# Designing an antibody Fv against caspase-1-A-like

The target, caspase-1-A-like from Acipenseroidei (possibly a single domain of it): MYLFSHAVFFSVCRSSQPPVQRLMAMRKDFIEGVNVSVIGSLLDDLLQIRVLNDSEVEAVKQGETCTSAKARNLIDMVRKKGSEASKALLSKLEKRDPMFYKSLETV

The starting Fv, numbered sequentially along its heavy (H:) and light (L:) chains, with unprefixed residues belonging to the target: VH: EVQLQESGPSLVKPSQTLSLTCSVTGVSVTIYGWNWIRKFPGNKFEYMGYIGFSGKTTYNPSLKSRISFTRDTSKNQFYLKLNSVTTEDTATYYCAILKKGIWGAGTTVTVSS VL: DVVMTQSPVSLPVSLGDQASISCRSSQSLLFSNGFNMLHWFLQKPGQSPKLLIYKASNRASGVPDRFSGSGSGTDFTFKISRVEAEDLGVYFCFQTLHNPITFGGGTKLEIK

The predicted pose of the binder on its target:
């Protein structure tokens, strides 16, 4: 193989990191079960640590009409930001609603 | 696609430590919370506890002094140790992802002299 | 521990009959998000448990619509609208709100 046998094109796929995969595994239950007050607290926490910016927080708060849509927007936005953002959401969720967090780990 | 299989001794003597392995295929052991449940003779189920996807453990208070869970991410396995067993620990032991309704086939352990 | 009480212990039926199983808990299973953390599974002889109903009324994937669940708080009901031979076995309720998770004593569904 000429030039093509000397060159190997690598596609570096950003494969799922454990925190990202954990958010995906809990996604349905999070959307269905998180309450709106916890979403508000999570948004405040994630803004403070700069995982989210003001525009992103506003998109969740004001751009969605129901709790499940807010939850969907939040978890999808955070998991798409990668491993550190996903880890932060998991940590803040555990502090803000430990019983709900436990339910996401087990059932 | 996800499968769980329990393995370990079928017979353990009183006062010894029961050690069981749950082998996981189809998903990484780090993605879900993993549960141990046992079924006593007479159709009585008892929840033993879980090891969460971060590695944090939660145990049934009735077993807390005798039980420990660990996992090995390289082998994709998680483990149960139950110390100081008695004949009352005779049961079928299951590992499970309760939220997905996925259980192993179970392994029967008899504690007898 | 939260005590889960199932009735009846044994439920003989003819094929095609409706079956109804009760589960009562010693504490409320209603979580702050509005869901009842009460679930039902079936175990047939020699087989692994099979989840049927979760959060009181939701059918698990692949479970026929003849299976249903209802109830709230401390009182829950599981129903099979038309019993088939493959439905025979022991049905259990269990709760996941309170630690430790606890199970009912089982209801054996069997042919008259």
């Amino acid at each position: 193989m000429y030039l093509f046998s000397h060159a190997v094109f690598f596609s570096v796929c950003r494969s799922s990191q454990p925190p990202v995969q954990r958010l995906m595994a809990m996604r349905k239950d999070f959307i269905e079960g998180v309450n709106v007050s916890v979403i508000g607290s999570l948004l405040d926490d994630l803004l403070q640590i700069r995982v989210l910016n003001d525009s992103e927080v506003e998109a969740v708060k004001q751009g969605e009409t129901c709790t499940s849509a807010k939850a969907r927007n939040l978890i999808d936005m955070v998991r798409k930001k990668g491993s550190e953002a996903s880890k932060a959401l998991l940590s803040k969720l555990e502090k803000r609603d430990p019983m709900f967090y436990k339910s996401l780990e087990t059932v | 696609e996800v499968q769980l299989q329990e393995s370990g001794p079928s017979l353990v003597k009183p006062s010894q430590t029961l050690s069981l392995t749950c082998s996981v295929t189809g998903v990484s052991v780090t993605i879900y919370g993993w549960n141990w449940i046992r079924k006593f003779p007479g159709n009585k189920f008892e929840y033993m506890g879980y090891i969460g996807f971060s590695g944090k453990t939660t145990y049934n208070p009735s077993l807390k002094s005798r039980i420990s869970f660990t996992r090995d991410t390289s082998k994709n396995q998680f483990y149960l140790k139950l110390n100081s067993v008695t004949t009352e620990d005779t049961a079928t032991y299951y590992c499970a992802i309760l939220k997905k309704g996925i259980w192993g086939a179970g392994t029967t352990v008899t504690v007898s002299s | 521990d939260v005590v889960m009480t199932q009735s009846p212990v044994s439920l003989p039926v003819s094929l095609g009959d409706q079956a109804s199983i009760s589960c009562r808990s010693s504490q409320s299973l209603l979580f702050s998000n509005g869901f009842n953390m009460l679930h039902w599974f079936l175990q047939k002889p020699g087989q692994s448990p099979k989840l049927l109903i979760y959060k009181a009324s939701n059918r698990a994937s692949g479970v026929p619509d003849r299976f249903s669940g209802s109830g709230s708080g401390t009182d829950f009901t599981f129903k099979i609208s038309r019993v088939e031979a493959e439905d025979l076995g022991v049905y259990f309720c269990f709760q996941t709100l309170h630690n430790p998770i606890t199970f009912g004593g089982g209801t054996k569904l069997e042919i008259k």

All structures and binding outcomes here are computational predictions, and none has been measured.

## CDR-H2 and CDR-L1

Q: If we make H:Y50T and L:N33R in the starting design, would you expect a stronger or weaker binder?

A: Stronger, by prediction, so this becomes the current lead. In CDR-L1, L:N33 reached only G33. The longer arginine hydrogen-bonds to the backbone of I31, E32 and V34 and to S68, and rests against T67. Its guanidinium group is well suited to exposed carbonyls where a helix ends.

In CDR-H2, H:T50 gives up the tyrosine's contacts with K102 and E105 but bonds to the T106 backbone, while nearby H:S54 picks up E105. The mutations arrive together, so we cannot divide the credit.

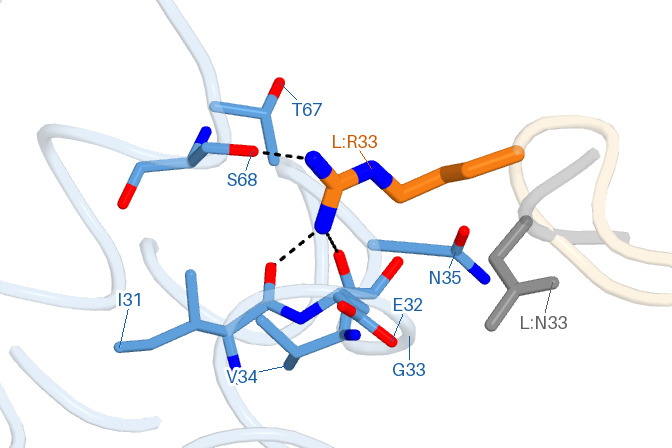
L:N33R beside target I31 to N35, T67 and S68, with the old binder laid onto the new pose, the old side chain gray, the new one orange and the target blue. Throughout, dashed lines are the polar contacts of just the one model drawn; only those that persist from model to model count as bonds in the text.

Q: Does combining H:K56H with L:R33N cost us anything in binding?

A: Yes, a great deal is predicted to be lost, and we keep the lead. Asparagine at L:33 only grazes G33, and the arginine's hydrogen bonds vanish. In CDR-H2, histidine replaces a salt bridge to E94 with a faint touch on E105. Either loss could matter, though the light chain surrenders the more extensive grip.

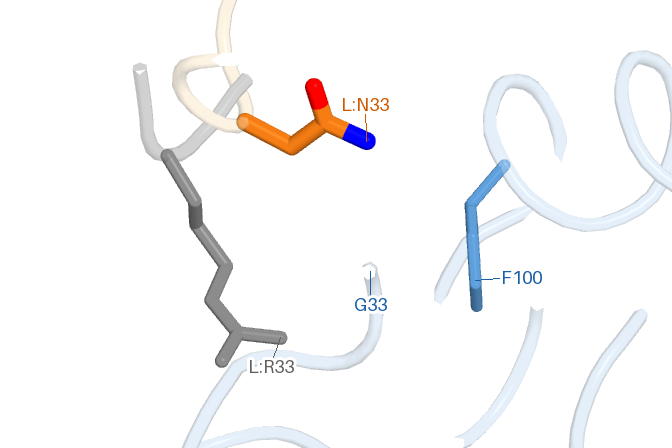
L:R33N near target G33 and F100, with the old binder laid onto the new pose.

## The heavy-chain loops and the target's helices

Q: How would you categorise H:K99Y: affinity-enhancing, affinity-reducing or affinity-neutral?

A: Sharply affinity-reducing in the model, so we drop it. This CDR-H3 lysine forms a salt bridge with D29 and a hydrogen bond to the V107 backbone. Tyrosine lies against both residues but makes neither bond. Lost charge is a tempting explanation, but the mutation also forces a rigid ring into the place of a flexible chain, and that may be the real trouble.

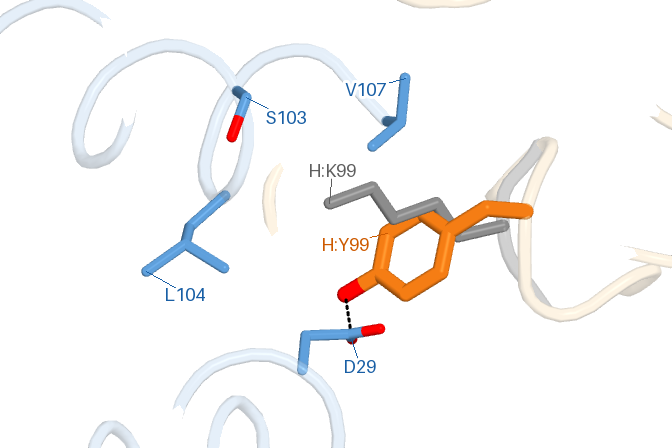
H:K99Y among target D29, S103, L104 and V107.

Q: Does H:I31L improve binding, or is it a liability?

A: It is a predicted liability, and the lead stands. In CDR-H1, isoleucine sits against P18 and Q21. Leucine keeps Q21 but trades P18 for R22 and A25, further along the helix. The contacts do not clearly explain the decline, although isoleucine's branching close to the backbone may fit better here.

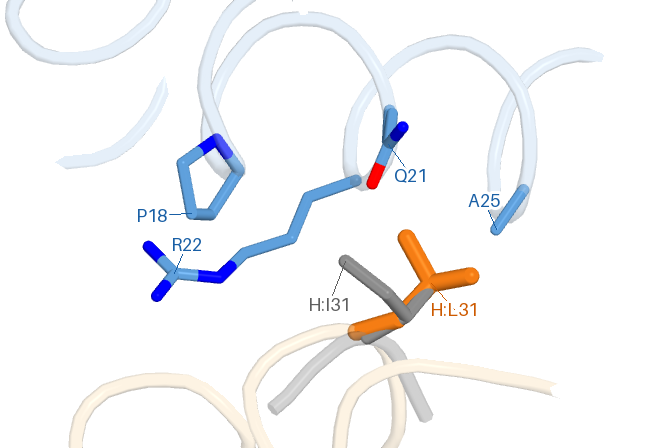
H:I31L beside target P18, Q21, R22 and A25.

Q: With H:I31Y and L:R33L together, would you call the binder stronger or weaker?

A: Far weaker, as modelled, and we keep neither. The complex has no reliable predicted arrangement, so there are no new contacts to read. Leucine cannot supply the side-chain hydrogen bonds of L:R33, and tyrosine may be too large beside P18 and Q21, but both explanations are inferences.

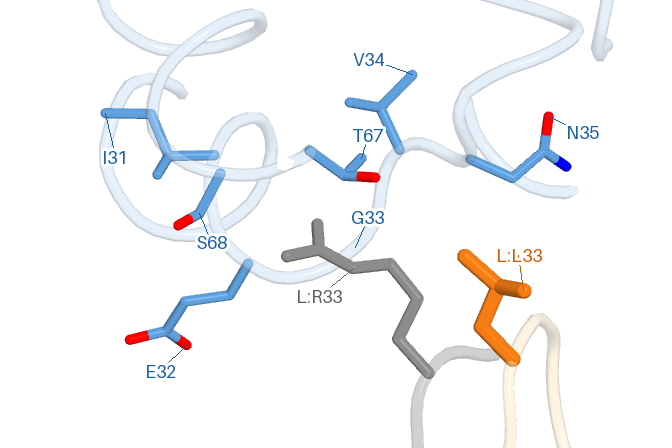
L:R33L with target I31 to N35, T67 and S68.

Q: Is there a price in binding for H:G52D?

A: Yes, the predicted loss is large, and the lead is unchanged. This CDR-H2 glycine lies just within reach of E105, and with aspartate the binder can no longer be placed with confidence. A carboxylate beside a glutamate would invite repulsion, and the loop may have little room for any side chain.

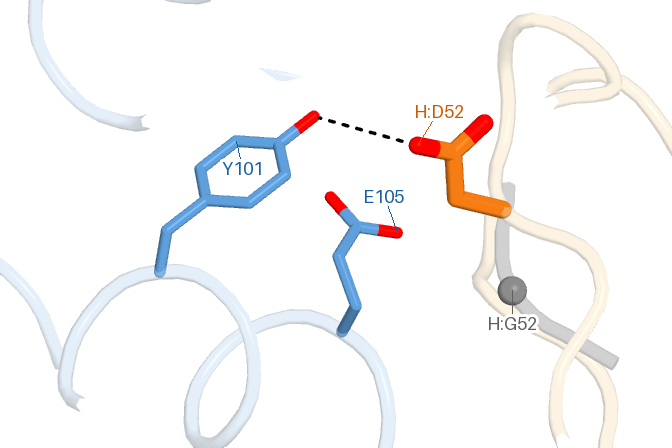
H:G52D near target Y101 and E105.

Q: Is the pair H:F53Y and H:K99Y affinity-enhancing, affinity-reducing or affinity-neutral?

A: Strongly affinity-reducing by prediction, so it is set aside. Again the binding geometry is uncertain. In the lead, H:F53 of CDR-H2 nestles among R22, M26, Y101 and E105, where an added hydroxyl might be awkward. But H:K99Y was already damaging alone, so we learn little about H:53.

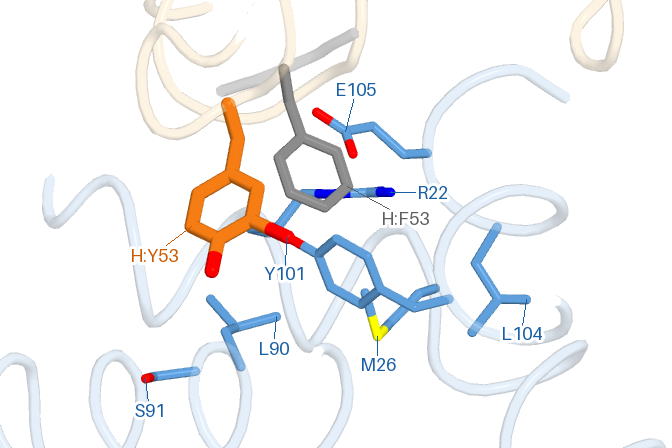
H:F53Y with target R22, M26, L90, Y101 and E105.

## Around target G33 and E105

Q: Does L:S32Q help binding, or hurt it?

A: It is predicted to help, and this design becomes the current lead. The CDR-L1 serine hydrogen-bonded to N35 and the G33 backbone. Glutamine keeps only the G33 bond in this model, so the immediate contacts do not explain the gain. Later models of designs carrying it show L:Q32 lying against N35 and bonding to D97, which suggests that its extra reach is useful.

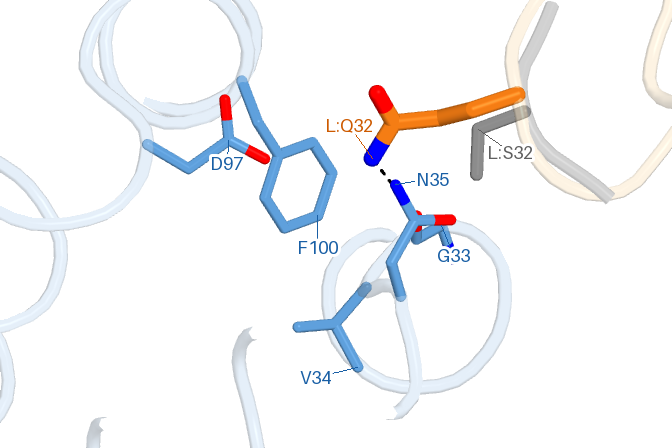
L:S32Q beside target G33, V34, N35, D97 and F100.

Q: If we make H:G52P, should we expect a stronger or weaker binder?

A: Weaker, the model says, and we keep glycine. Proline makes fuller contact with E105, but the salt bridge from H:K56 to E94 disappears. Since aspartate also fared badly, the loop probably needs glycine's small size or backbone freedom.

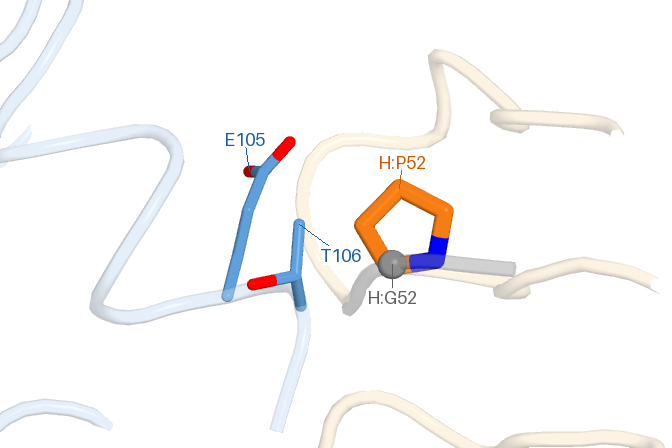
H:G52P beside target E105 and T106.

Q: Do H:G33A and H:K56S together cost us any binding?

A: Yes, predicted binding falls, and the lead stays. H:G33 in CDR-H1 made a backbone-to-backbone hydrogen bond with E105, which alanine loses while touching T106. Serine at H:56 exchanges the E94 salt bridge for a hydrogen bond to E105. A methyl group could disturb the close approach of the backbones, but this pair cannot isolate that effect.

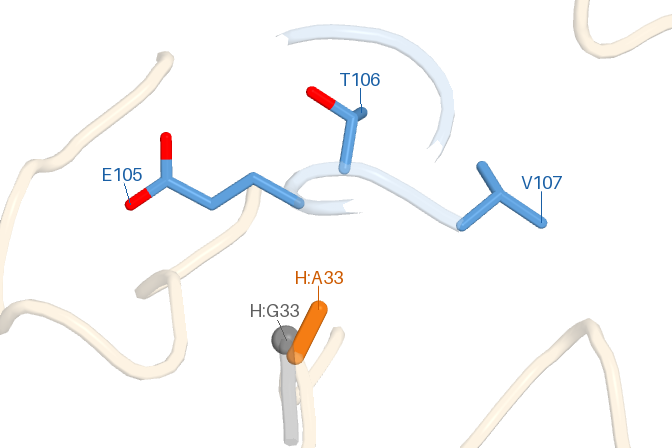
H:G33A near target E105, T106 and V107.

## The acidic patch at target D29 and E32

Q: Where would you place H:F53Y with L:K55L: affinity-enhancing, affinity-reducing or affinity-neutral?

A: Heavily affinity-reducing, as computed, and neither is retained. Tyrosine keeps the phenylalanine's neighbours and adds L90 and a backbone hydrogen bond with E105, although H:I31 slips away from R22. In CDR-L2, L:K55 formed salt bridges with D29 and E32, whereas leucine merely brushes E32. Leaving that acidic patch without its lysine is the likelier cause, but the tyrosine is not cleared.

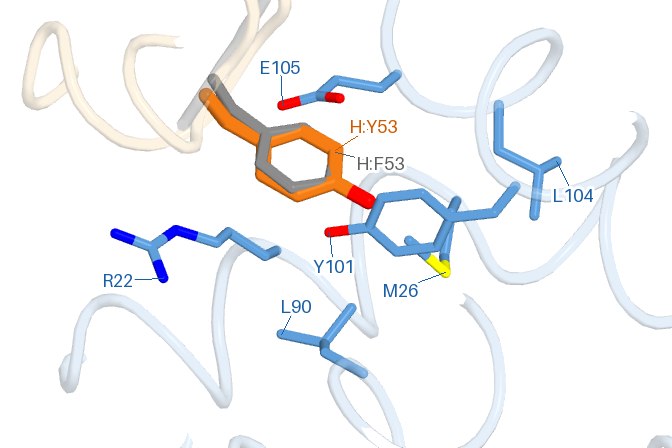
H:F53Y among target R22, M26, L90, Y101, L104 and E105.

Q: Do H:K99R and L:Y54L improve binding, or are they a liability?

A: They improve predicted binding, and both enter the current lead. Arginine preserves the D29 salt bridge and the V107 contact, though not the lysine's bond to the L104 backbone. The framework residue L:Y54 touched and hydrogen-bonded to K28, while leucine has no lasting contact. H:F53 gains a backbone hydrogen bond with E105, perhaps through a slight resettling, but the contacts neither account well for the gain nor show which mutation produces it.

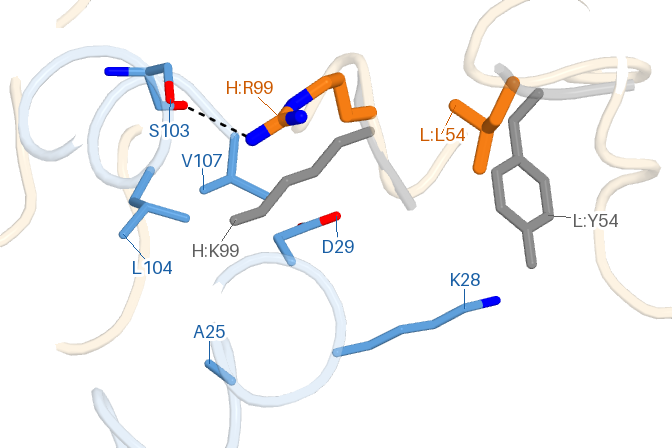
H:K99R and L:Y54L with target A25, K28, D29, S103, L104 and V107.

## CDR-L1 and the edges of the heavy-chain site

Q: Would H:K100D with L:Q32L give a stronger or weaker binder?

A: A much weaker one, by prediction, so the lead holds. Leucine loses the glutamine's hydrogen bonds to G33 and D97 and only skims the surface, while neighbouring L:R33 loses some contact with G33 and V34. In CDR-H3, H:K100 hardly reached A25, and aspartate makes no persistent contact. The visible damage is in CDR-L1, but reversing a charge near an acidic surface could also contribute.

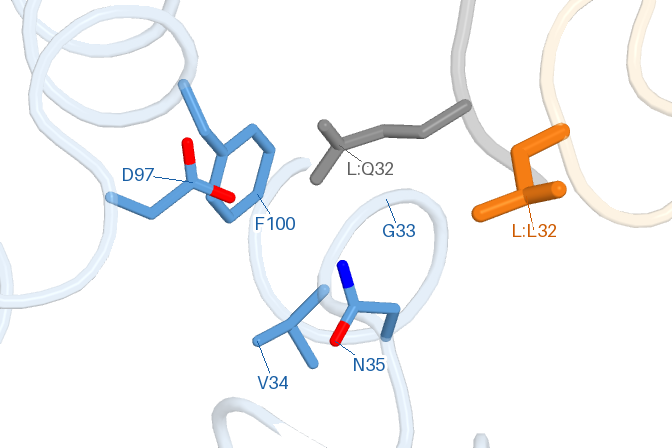
L:Q32L beside target G33, V34, N35, D97 and F100.

Q: Do we give up any binding with H:K56S and L:F35Y?

A: No, predicted binding is about level, though the lead is not replaced. Serine again swaps the E94 salt bridge for a hydrogen bond to E105, and tyrosine in CDR-L1 rests against E32 as phenylalanine did. Unless the tyrosine hides a loss, the E94 bridge is dispensable. That points toward H:G33A and L:R33N as the costlier halves of the earlier pairs involving H:56.

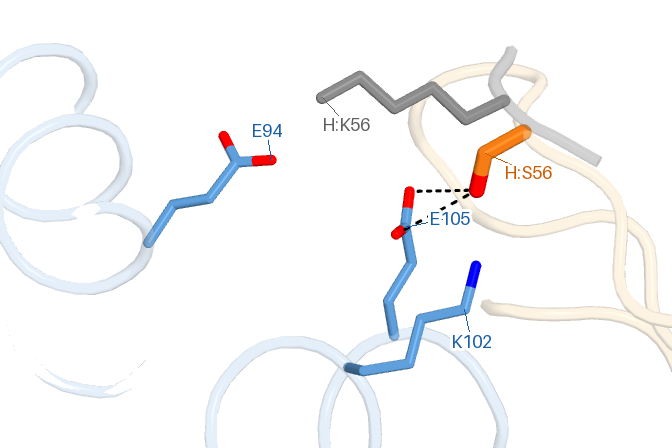
H:K56S near target E94, K102 and E105.

Q: Are L:Q32S and L:R33N together affinity-enhancing, affinity-reducing or affinity-neutral?

A: Greatly affinity-reducing in the prediction, so we leave them out. Both restore starting residues. Serine makes no stable contact, and asparagine touches only G33, so the hydrogen bonds to the I31 to V34 backbone, S68 and D97 are gone. The retained mutations elsewhere evidently cannot make up for this loop.

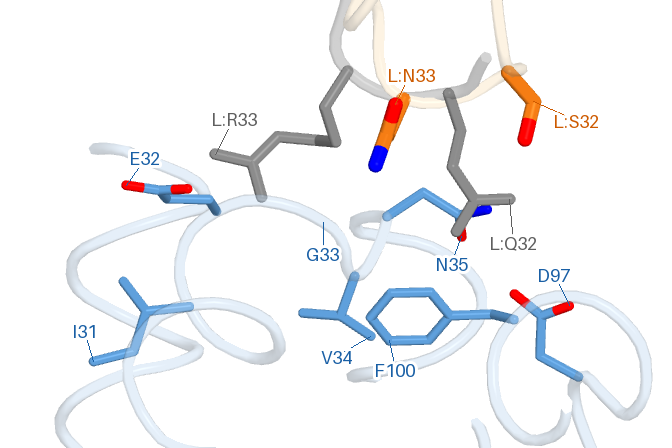
L:R33N and L:Q32S with target I31 to N35, D97 and F100.

Q: Are H:Y32H and H:R99A an improvement or a liability?

A: Neither; the pair is predicted to be roughly neutral, and the lead remains. Histidine in CDR-H1 loosens the contact with A25, while H:K100 gains a bond to that residue's backbone. Alanine keeps the V107 contact but abandons the D29 salt bridge. That bridge therefore looks optional here, and the earlier result with H:K99Y more likely reflects bulk or shape than charge alone.

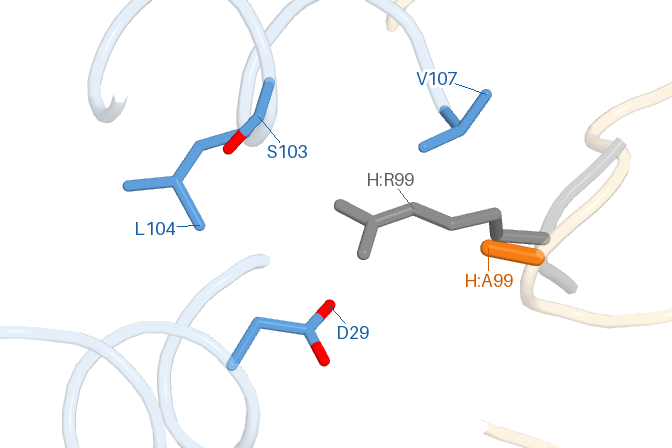
H:R99A with target D29, S103, L104 and V107.

## What the target asks of a binder

The best design is the lead established by H:K99R and L:Y54L, which also carries H:Y50T, L:N33R and L:S32Q. It is predicted to bind far better than the starting Fv, with a confidently modelled interface.

Its sequence: VH: EVQLQESGPSLVKPSQTLSLTCSVTGVSVTIYGWNWIRKFPGNKFEYMGTIGFSGKTTYNPSLKSRISFTRDTSKNQFYLKLNSVTTEDTATYYCAILRKGIWGAGTTVTVSS VL: DVVMTQSPVSLPVSLGDQASISCRSSQSLLFQRGFNMLHWFLQKPGQSPKLLILKASNRASGVPDRFSGSGSGTDFTFKISRVEAEDLGVYFCFQTLHNPITFGGGTKLEIK

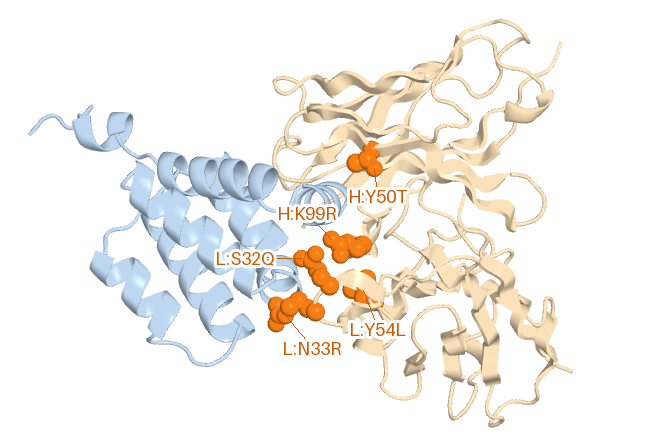
The final complex, with the target pale blue, the binder pale orange and side chains that differ from the start as orange spheres.

The predictions most clearly favor long, polar side chains in CDR-L1: arginine at L:33 for the I31 to V34 backbone and S68, and glutamine at L:32 for G33, N35 and D97. They also support lysine at L:55 facing D29 and E32, although it was only changed as part of a pair.

On the heavy chain, they favor isoleucine at H:31 against the P18 to R22 helix, and glycine at H:52 and probably H:33 beside E105. Phenylalanine at H:53 remains the safer choice against M26 and Y101. H:T50 and L:L54 belong to successful pairs, but their separate value is unknown. H:56 appears to tolerate serine, and H:99 accepts lysine, arginine or, in the pair tested, alanine.

The predictions argue against tyrosine at H:99, aspartate or proline at H:52, and shortening the CDR-L1 side chains or making them hydrophobic.